# Substitutions in a nanobody directed at a Vibrio DUF1840 protein

The site on this DUF1840 domain-containing protein from Vibrio poses a mixed chemical problem. Its strands expose nonpolar side chains beside polar backbone groups, with a polar loop and a helix-borne arginine nearby. A binder has to cover the nonpolar surface while supplying partners for the polar groups it buries.

The target sequence is: MLVIFSCKNHASVIMFGDIAQEMIRMMGHSGTVPSAILSPNIPEALEKLKSALENEKIQYLNNIETHEEDEGSEQPVSIFIRAYPLLELLNSAAEGECDVMWDTL

The starting nanobody (VHH) is: EVQLVESGGGLVQAGGSLRLSCAASGFTVSKAYMYWYRQAPGKQRVVVASITPNGIKDYSNSVKGRFTISRDNAKNTVYLQMNSLKPEDTAVYYCARVKTGPGGYDLHWGQGTQVTVSS

Modelled complex:
């Protein structure tokens, strides 16, 4: 399934459902689809997502130490690239005091 | 007017490969969310592959590692390379475009191309 994230002042962002739910949980939400975060709570959700992404980076570095041969190393960079459009949408929602909603597509 | 025209479907034996094409007009593929969906007989249409405007590619678990989505911006065309095909991949394959804007989206479909995988 696909999940679309929307707010009134930014173009919507679409992700595959598994990745989207992981991001929603990183924002401090249950992962329920459909759902929303009201505008007063967006700054906290944004900071939680940033912190969780940094923790994922640390866990990746530890996994390299214990994993066999992950010679490609490009996979860890992609987690931050995948999250960037959602981070931009959340920043825009925080600045514009807009609710962020998500639903299946 | 937005148009999506799929091609490249056909009959192939299990383990074989096919490359689907989606020729787009009326919009720029590199600025849209582009998808491949498939619909098996009597089943719901489900997404199997995506490419975002930023070039991020994703796949359903059923095709991950076997299918690759790509685009050629000069030809305004999206591709689906399907390798290691299985009989359960038999379906009509649809190209889809989503244009996003503030608070909404527009979804457009192609006519579909039949893929049949024989055992």
């Amino acid at each position: 399934m696909l999940v679309i994230f929307s707010c009134k002042n930014h173009a919507s962002v679409i992700m595959f459902g598994d990745i989207a739910q992981e991001m929603i949980r990183m924002m401090g939400h249950s992962g329920t689809v459909p759902s929303a975060i009201l505008s007063p709570n967006i700054p906290e959700a944004l900071e939680k997502l940033k912190s969780a992404l940094e923790n994922e980076k640390i866990q990746y570095l530890n996994n390299i130490e214990t994993h066999e041969e992950d010679e490609g190393s490009e996979q860890p960079v992609s987690i931050f690239i995948r999250a960037y459009p959602l981070l931009e949408l959340l920043n825009s929602a925080a600045e514009g005091e807009c609710d962020v909603m998500w639903d299946t597509l | 007017e937005v148009q999506l025209v799929e091609s490249g479907g056909g009959l192939v034996q299990a383990g074989g490969s096919l490359r689907l094409s989606c020729a787009a007009s009326g919009f720029t593929v590199s600025k849209a969310y582009m998808y491949w969906y498939r619909q098996a007989p009597g089943k719901q249409r489900v997404v199997v592959a995506s490419i975002t405007p930023n070039g991020i590619k994703d796949y359903s678990n059923s095709v991950k590692g076997r299918f690759t989505i790509s685009r050629d911006n000069a030809k305004n065309t999206v591709y689906l390379q399907m390798n290691s095909l299985k009989p359960e991949d038999t379906a009509v394959y649809y190209c889809a475009r989503v244009k996003t804007g503030p608070g909404g989206y527009d979804l457009h479909w192609g006519q579909g191309t039949q893929v049949t995988v024989s055992s």

All structures and outcomes here are computed predictions, not measurements, and real binding may differ. Numbering is sequential along each chain and follows no antibody scheme.

Initially, the nanobody's CDR3 loop lies along target residues Cys7 to Ile14, CDR1 meets Leu2 and Ile14, and CDR2 reaches Phe16, Ile81 and Arg82. Each round makes substitutions in the current lead, the best nanobody so far, and is judged against it.

Round 1. Threonine 52 changes to aspartate, lysine 57 to isoleucine and tyrosine 105 to alanine. Thr52 has no stable contact, the Lys57 backbone hydrogen-bonds to target Arg82, and Tyr105 rests against target Ile4 and Leu105. The variant comes out far behind in the prediction, with no reliable binding position. Loss of the aromatic ring is a plausible cause, but it is not tested alone.

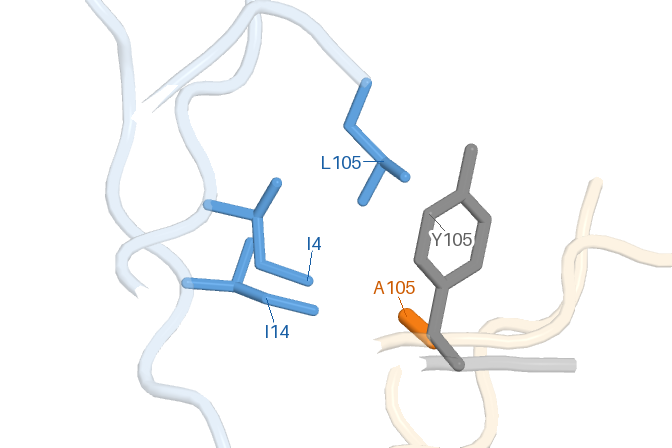
Tyrosine 105 to alanine is shown with the old side chain in gray, the new in orange, and target Ile4, Ile14 and Leu105 in blue. Here and below, any dashes link polar atoms that lie close in one sampled model; some don't hold up in repeat predictions, and the text doesn't count them.

Round 2. In CDR2, asparagine 54, which grazes target Pro85, changes to tyrosine. The result is about level with the starting design, which remains the current lead. The ring lies against Pro85, but this added contact brings no evident advantage.

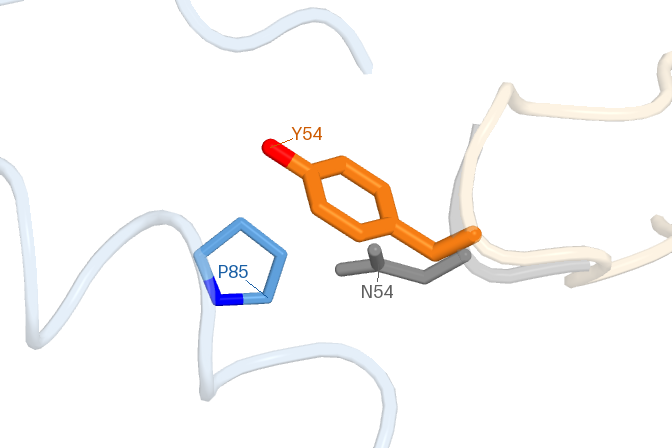
Asparagine 54 to tyrosine appears beside target Pro85.

Round 3. In CDR3, glycine 101, whose backbone hydrogen-bonds to target Ser12, changes to leucine. This variant comes out ahead in the prediction and becomes the current lead. Leu101 adds a backbone-to-backbone hydrogen bond with Ser12, and the binder's Gly104 backbone now also bonds to that serine. Since the gains involve backbone atoms, leucine may act by favoring a suitable loop shape.

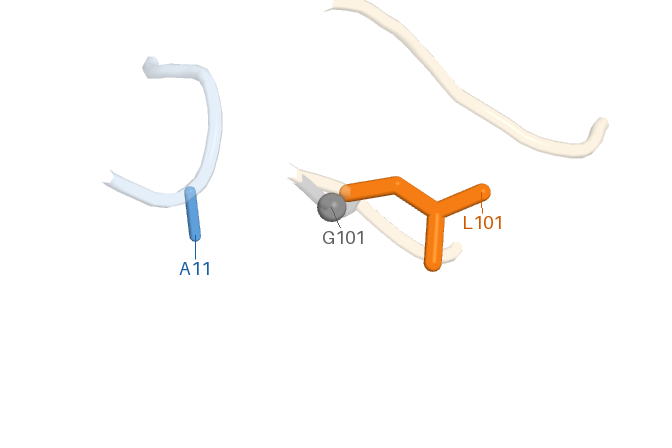
Glycine 101 to leucine appears beside target Ala11.

Round 4. The substitutions are serine 50 to arginine, isoleucine 56 to threonine and threonine 100 to alanine. On the target, Ser50 contacts Phe16, Ile56 contacts Arg82, and Thr100 contacts Ser12 and Ile14. The prediction puts the variant far behind and cannot place it confidently. Arginine may crowd Phe16, while alanine would cover less of the strand.

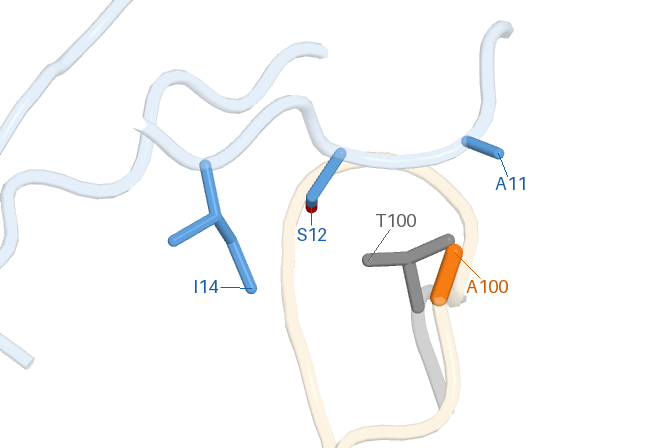
Threonine 100 to alanine is overlaid on the earlier pose, near target Ala11, Ser12 and Ile14.

Round 5. Tyrosine 59 changes to phenylalanine, threonine 100 to isoleucine and glycine 103 to arginine. Tyr59 skims target Phe16, Thr100 meets target Ser12 and Ile14, and Gly103 shares a backbone hydrogen bond with target Cys7. The combination falls far behind, without a dependable modelled complex. CDR3 may need threonine's hydroxyl or glycine's backbone freedom.

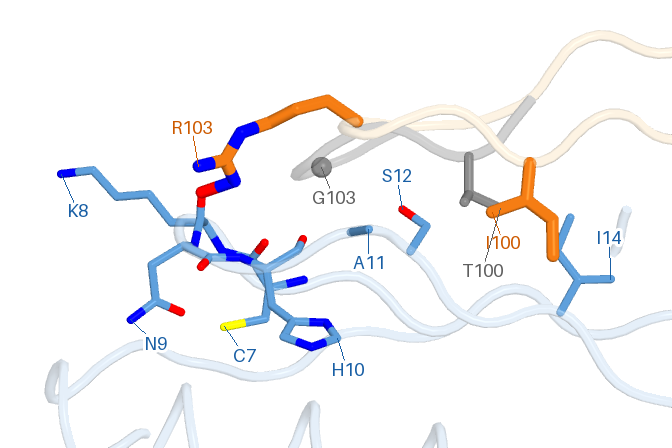
Threonine 100 to isoleucine and glycine 103 to arginine appear along target Cys7 through Ser12 and Ile14.

Round 6. This round combines serine 50 to arginine, leucine 101 to glycine and tyrosine 105 to phenylalanine. The old residues engage target Phe16, Ser12 and the Ile4–Leu105 patch, respectively. The design comes out far behind, and its placement is uncertain. Arg50 is a suspect shared with round 4, although undoing Leu101 probably contributes.

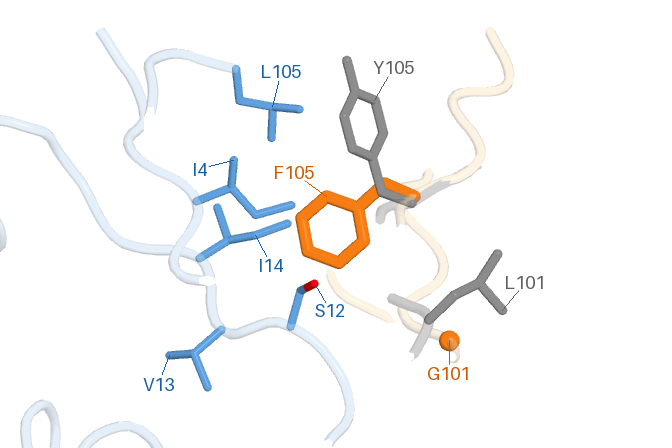
Tyrosine 105 to phenylalanine and leucine 101 to glycine are overlaid on the earlier pose, near target Ile4, Ser12, Ile14 and Leu105.

Round 7. Asparagine 54 changes to proline, isoleucine 56 to valine and proline 102 to glutamate. Asn54 brushes target Ile81, while Ile56 and Pro102 lie against target Arg82 and His10, respectively. In the prediction, the variant comes out behind. Pro54 makes no stable contact, Val56 retains Arg82, and Glu102 reaches target Asn9 as well as His10. These contacts do not clearly explain the decline.

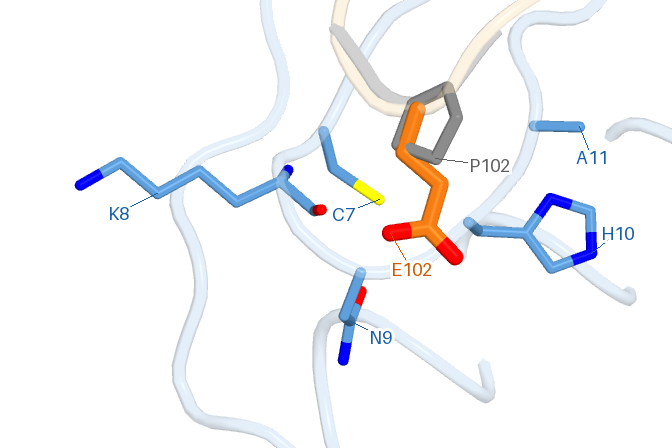
Proline 102 to glutamate appears beside target Cys7 through Ala11.

Round 8. The substitutions are tyrosine 35 to tryptophan, isoleucine 56 to methionine and leucine 101 to methionine, at positions contacting target Leu2, Arg82 and Ser12, respectively. The result lands far behind the current lead. No convincing complex emerges, possibly because tryptophan is too bulky beside Leu2, though either methionine could contribute.

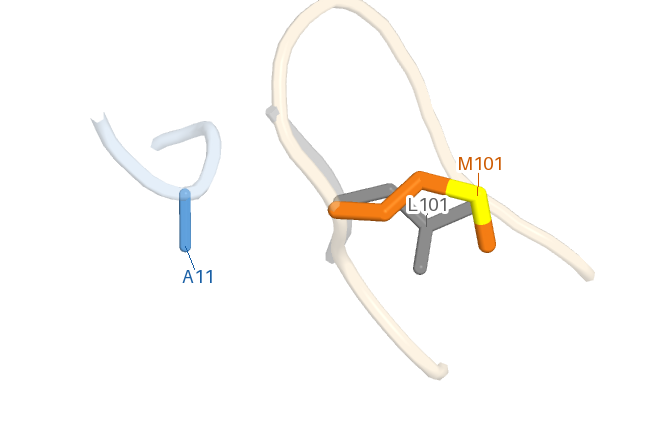
Leucine 101 to methionine appears beside target Ala11.

Round 9. Lysine 31 changes to glutamate, leucine 101 to glycine and tyrosine 105 to glycine. Lys31 has no regular partner, Leu101 bonds to target Ser12, and Tyr105 covers target Ile4 and Leu105. The prediction leaves this design far behind, with no settled position. The glycines may loosen CDR3 while removing its aromatic packing.

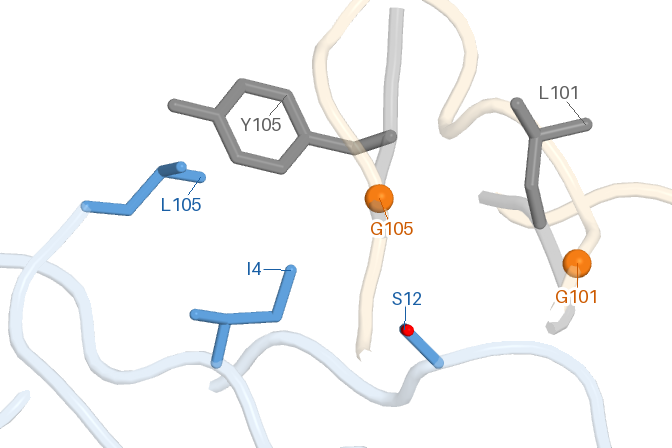
Tyrosine 105 to glycine and leucine 101 to glycine appear with target Ile4, Ser12 and Leu105.

Round 10. In CDR2, aspartate 58 changes to threonine. The aspartate touches target Phe16 and forms a salt bridge with target Arg82. This single substitution comes out behind in the prediction. Thr58 keeps the Phe16 contact and hydrogen-bonds to Arg82, suggesting that a neutral hydroxyl cannot fully replace the charge pairing.

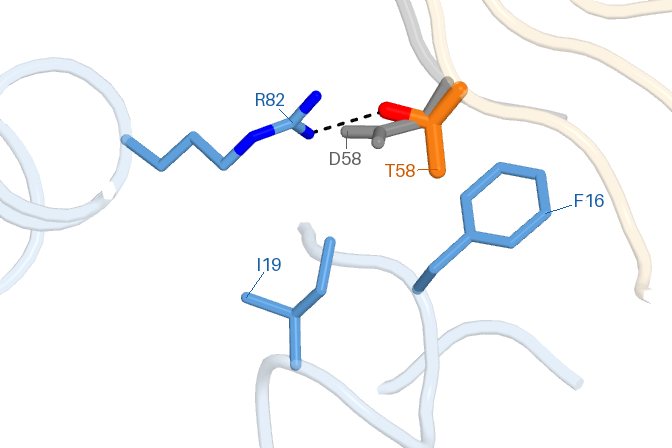
Aspartate 58 to threonine appears with target Phe16, Ile19 and Arg82.

Round 11. Tyrosine 35 changes to leucine, aspartate 58 to tyrosine and leucine 101 to serine. On the target, Tyr35 meets Leu2, Asp58 meets Phe16 and Arg82, and Leu101 bonds to Ser12. The variant finishes far behind and cannot be positioned reliably. Removing the negative charge probably contributes, as in round 10.

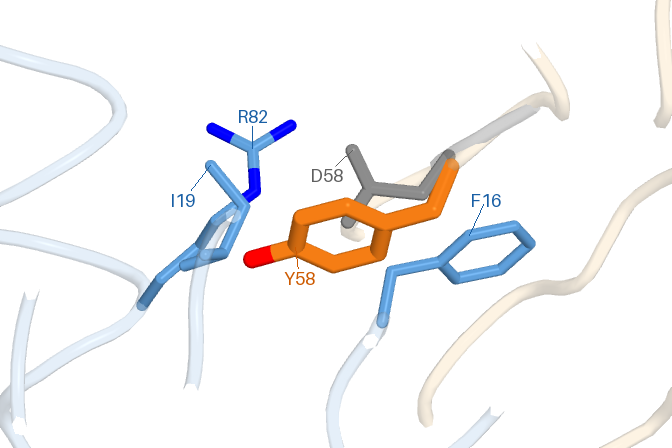
Aspartate 58 to tyrosine is overlaid on the earlier pose, near target Phe16, Ile19 and Arg82.

Round 12. The substitutions are asparagine 54 to glycine, leucine 101 to glutamate and tyrosine 105 to histidine. Asn54 grazes target Ile81, Leu101 bonds to target Ser12, and Tyr105 covers target Ile4 and Leu105. Together the changes come out behind. Gly54 has no stable contact, and Glu101 still bonds to Serine 12 of the target but loses the backbone-to-backbone link. His105 keeps tyrosine's partners, though its smaller, more polar ring may suit them less well.

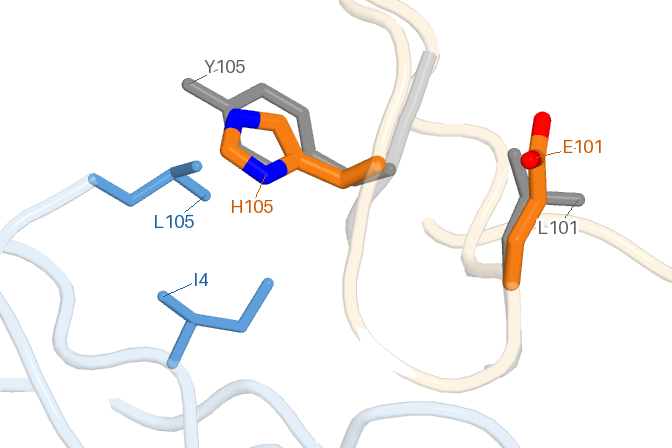
Leucine 101 to glutamate and tyrosine 105 to histidine appear with target Ile4 and Leu105.

Round 13. Asparagine 54, lightly touching target Ile81, again changes to tyrosine, now with Leu101 present. The prediction is essentially unchanged, and the substitution is not retained. As in round 2, the ring meets target Pro85 without a clear benefit.

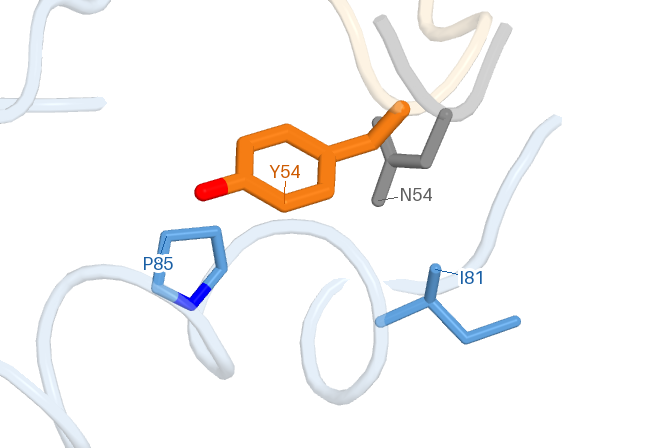
Asparagine 54 to tyrosine appears with target Ile81 and Pro85.

Round 14. Alanine 32 changes to leucine, asparagine 54 to tyrosine and proline 102 to lysine. Ala32 has no stable contact, Asn54 brushes target Ile81, and Pro102 rests against target His10. The variant comes out ahead in the prediction, and all three substitutions enter the current lead. Tyr54 meets target Pro85, Lys102 spans target Asn9 and His10, and Leu32 gains no partner. Tyr54 alone is neutral, which points to Lys102, Leu32 or a joint effect. Glu102 reaches the same residues in round 7, so reach alone is an incomplete explanation.

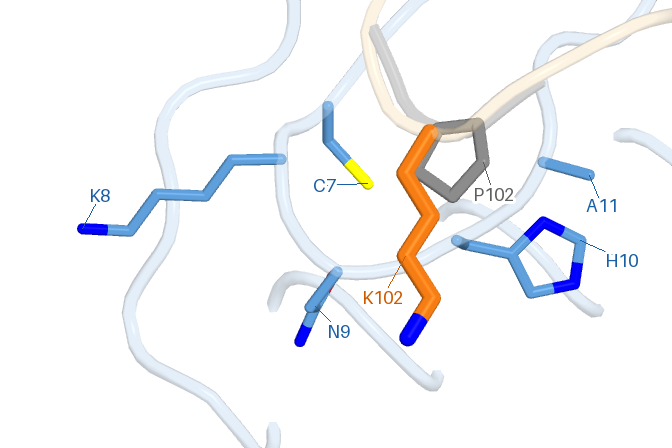
Proline 102 to lysine appears beside target Cys7 through Ala11.

Round 15. This round combines tyrosine 54 to phenylalanine, isoleucine 56 to glutamate and glycine 103 to tyrosine. On the target, Tyr54 contacts Pro85, Ile56 contacts Ile81 and Arg82, and Gly103 bonds to the Cys7 backbone. The design drops far behind, with no trustworthy arrangement of the chains. As in round 5, a large residue at position 103 may distort CDR3, but neither round isolates it.

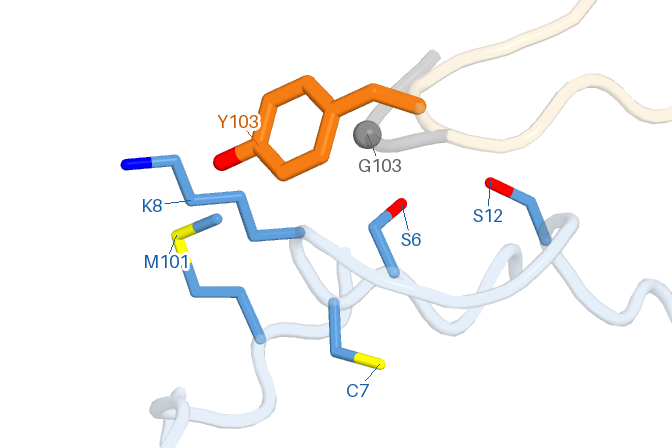
Glycine 103 to tyrosine appears with target Ser6, Cys7, Lys8, Ser12 and Met101.

Round 16. Tyrosine 35 changes to phenylalanine, isoleucine 56 to serine and lysine 57 to isoleucine. Tyr35 lies against target Leu2 and Ile56 against target Ile81 and Arg82, while Lys57 now only grazes Arg82. The prediction places this variant ahead, making it the current lead. Phe35 retains Leu2, and Ser56 and Ile57 touch the helix only lightly. Removing a hydroxyl near nonpolar Leu2 may help, but no new contact accounts for the gain.

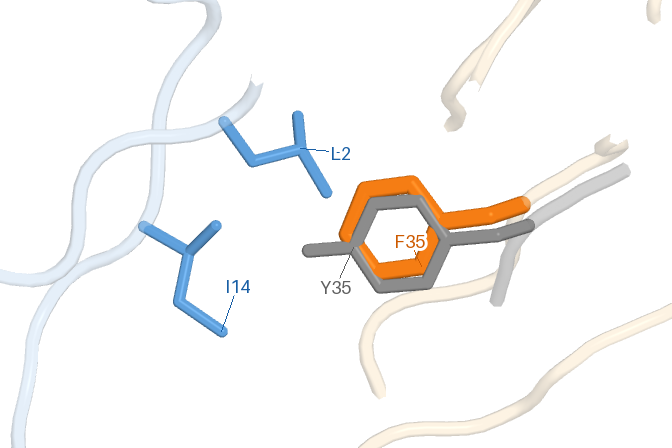
Tyrosine 35 to phenylalanine appears with target Leu2 and Ile14.

Round 17. The substitutions are phenylalanine 35 to tyrosine, tyrosine 54 to asparagine and tyrosine 105 to alanine. The old rings contact target Leu2, Pro85 and the Ile4–Leu105 patch, respectively. The variant comes out far behind. Tyr35 keeps Leu2, but Asn54 and Ala105 hardly reach the target, and binder Tyr33 and Thr100 lose their hydrogen bonds to the target backbone at Ile14 and Ser12. The Tyr105 ring may therefore help seat neighboring parts of the interface.

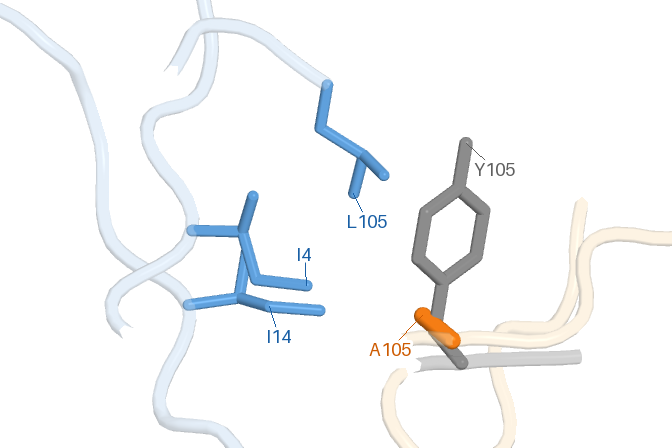
Tyrosine 105 to alanine appears with target Ile4, Ile14 and Leu105.

Round 18. Methionine 34 changes to arginine, tyrosine 54 to asparagine and isoleucine 57 to threonine. Met34 has no regular target partner, Tyr54 covers target Pro85, and Ile57 skims target Arg82. The set comes out behind in the prediction. None of the new residues holds a target contact, although binder Phe35 gains target Ile14 and binder Tyr37 gains target Leu2. Position 34 usually faces a nanobody's core, where arginine could be disruptive.

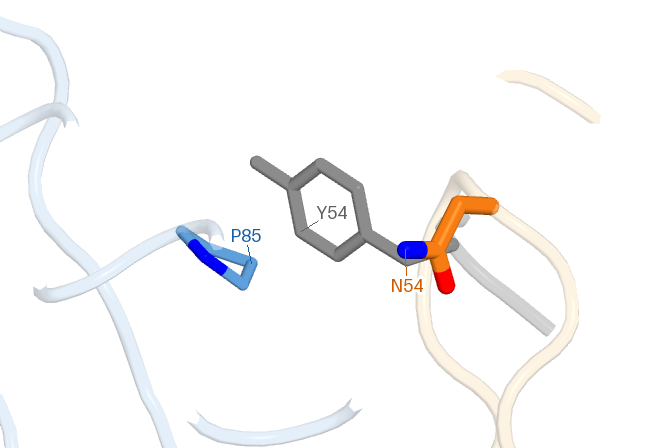
Tyrosine 54 to asparagine appears beside target Pro85.

Round 19. Phenylalanine 35 changes to isoleucine, serine 50 to valine and tyrosine 59 to isoleucine. Phe35 contacts target Leu2, and Ser50 contacts target Phe16, which Tyr59 brushes. This design ends up behind the current lead. The contacts persist and Val50 adds Leu2, so any cause is subtler, perhaps a poorer fit of the branched side chains.

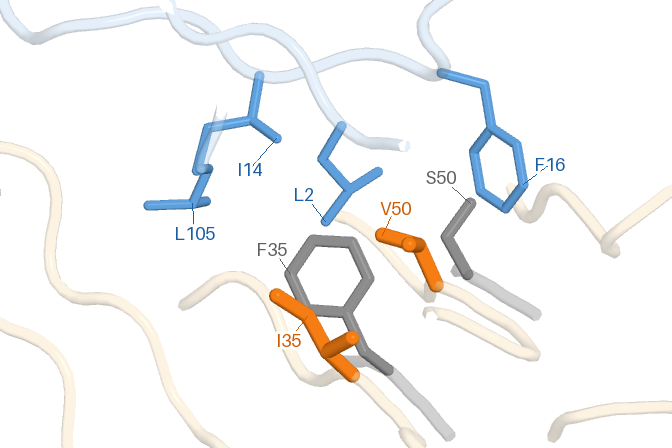
Phenylalanine 35 to isoleucine and serine 50 to valine appear with target Leu2, Ile14, Phe16 and Leu105.

The best design overall is the round 16 variant, carrying Leu32, Phe35, Tyr54, Ser56, Ile57, Leu101 and Lys102. It comes out far ahead of the start in the prediction, and its interface is modelled with moderate confidence.

Its sequence is: EVQLVESGGGLVQAGGSLRLSCAASGFTVSKLYMFWYRQAPGKQRVVVASITPYGSIDYSNSVKGRFTISRDNAKNTVYLQMNSLKPEDTAVYYCARVKTLKGGYDLHWGQGTQVTVSS

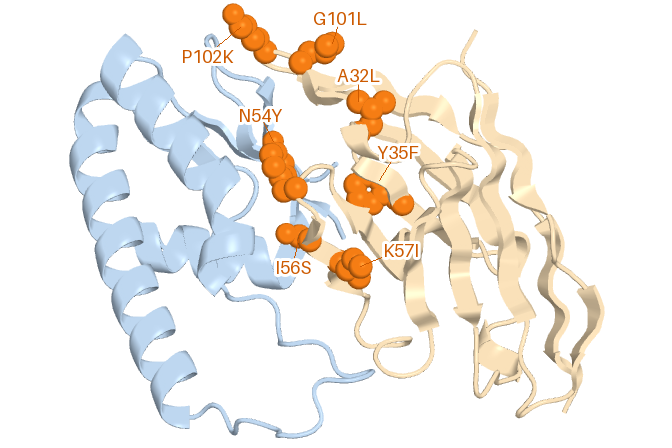
The final complex shows the target in pale blue and the binder in pale orange, with side chains that differ from the start as orange spheres.

Against this target, the predictions favor a CDR3 that hydrogen-bonds along the exposed strand and loop: Thr100, Leu101 and Gly104 to target Ser12, and Gly103 to target Cys7. Leucine at 101 is the only gain traced to a single substitution. They also favor nonpolar cover for the strands, with Phe35 on target Leu2, Tyr105 on target Ile4 and Leu105, and a small residue at 50 beside target Phe16. Binder Tyr33, Val47 and Val98 extend that cover but are never varied. At 58, negatively charged aspartate is preferred to threonine opposite target Arg82. Tyr54 and Lys102 are accommodated at the edge of the site, and position 56 need not be hydrophobic.

The predictions disfavor losing the charge at 58 or the ring at 105, returning 101 to glycine, and placing bulky residues at 50 or 103. The preferences at 35, 50, 103 and 105 rest on combined substitutions and are correspondingly less certain.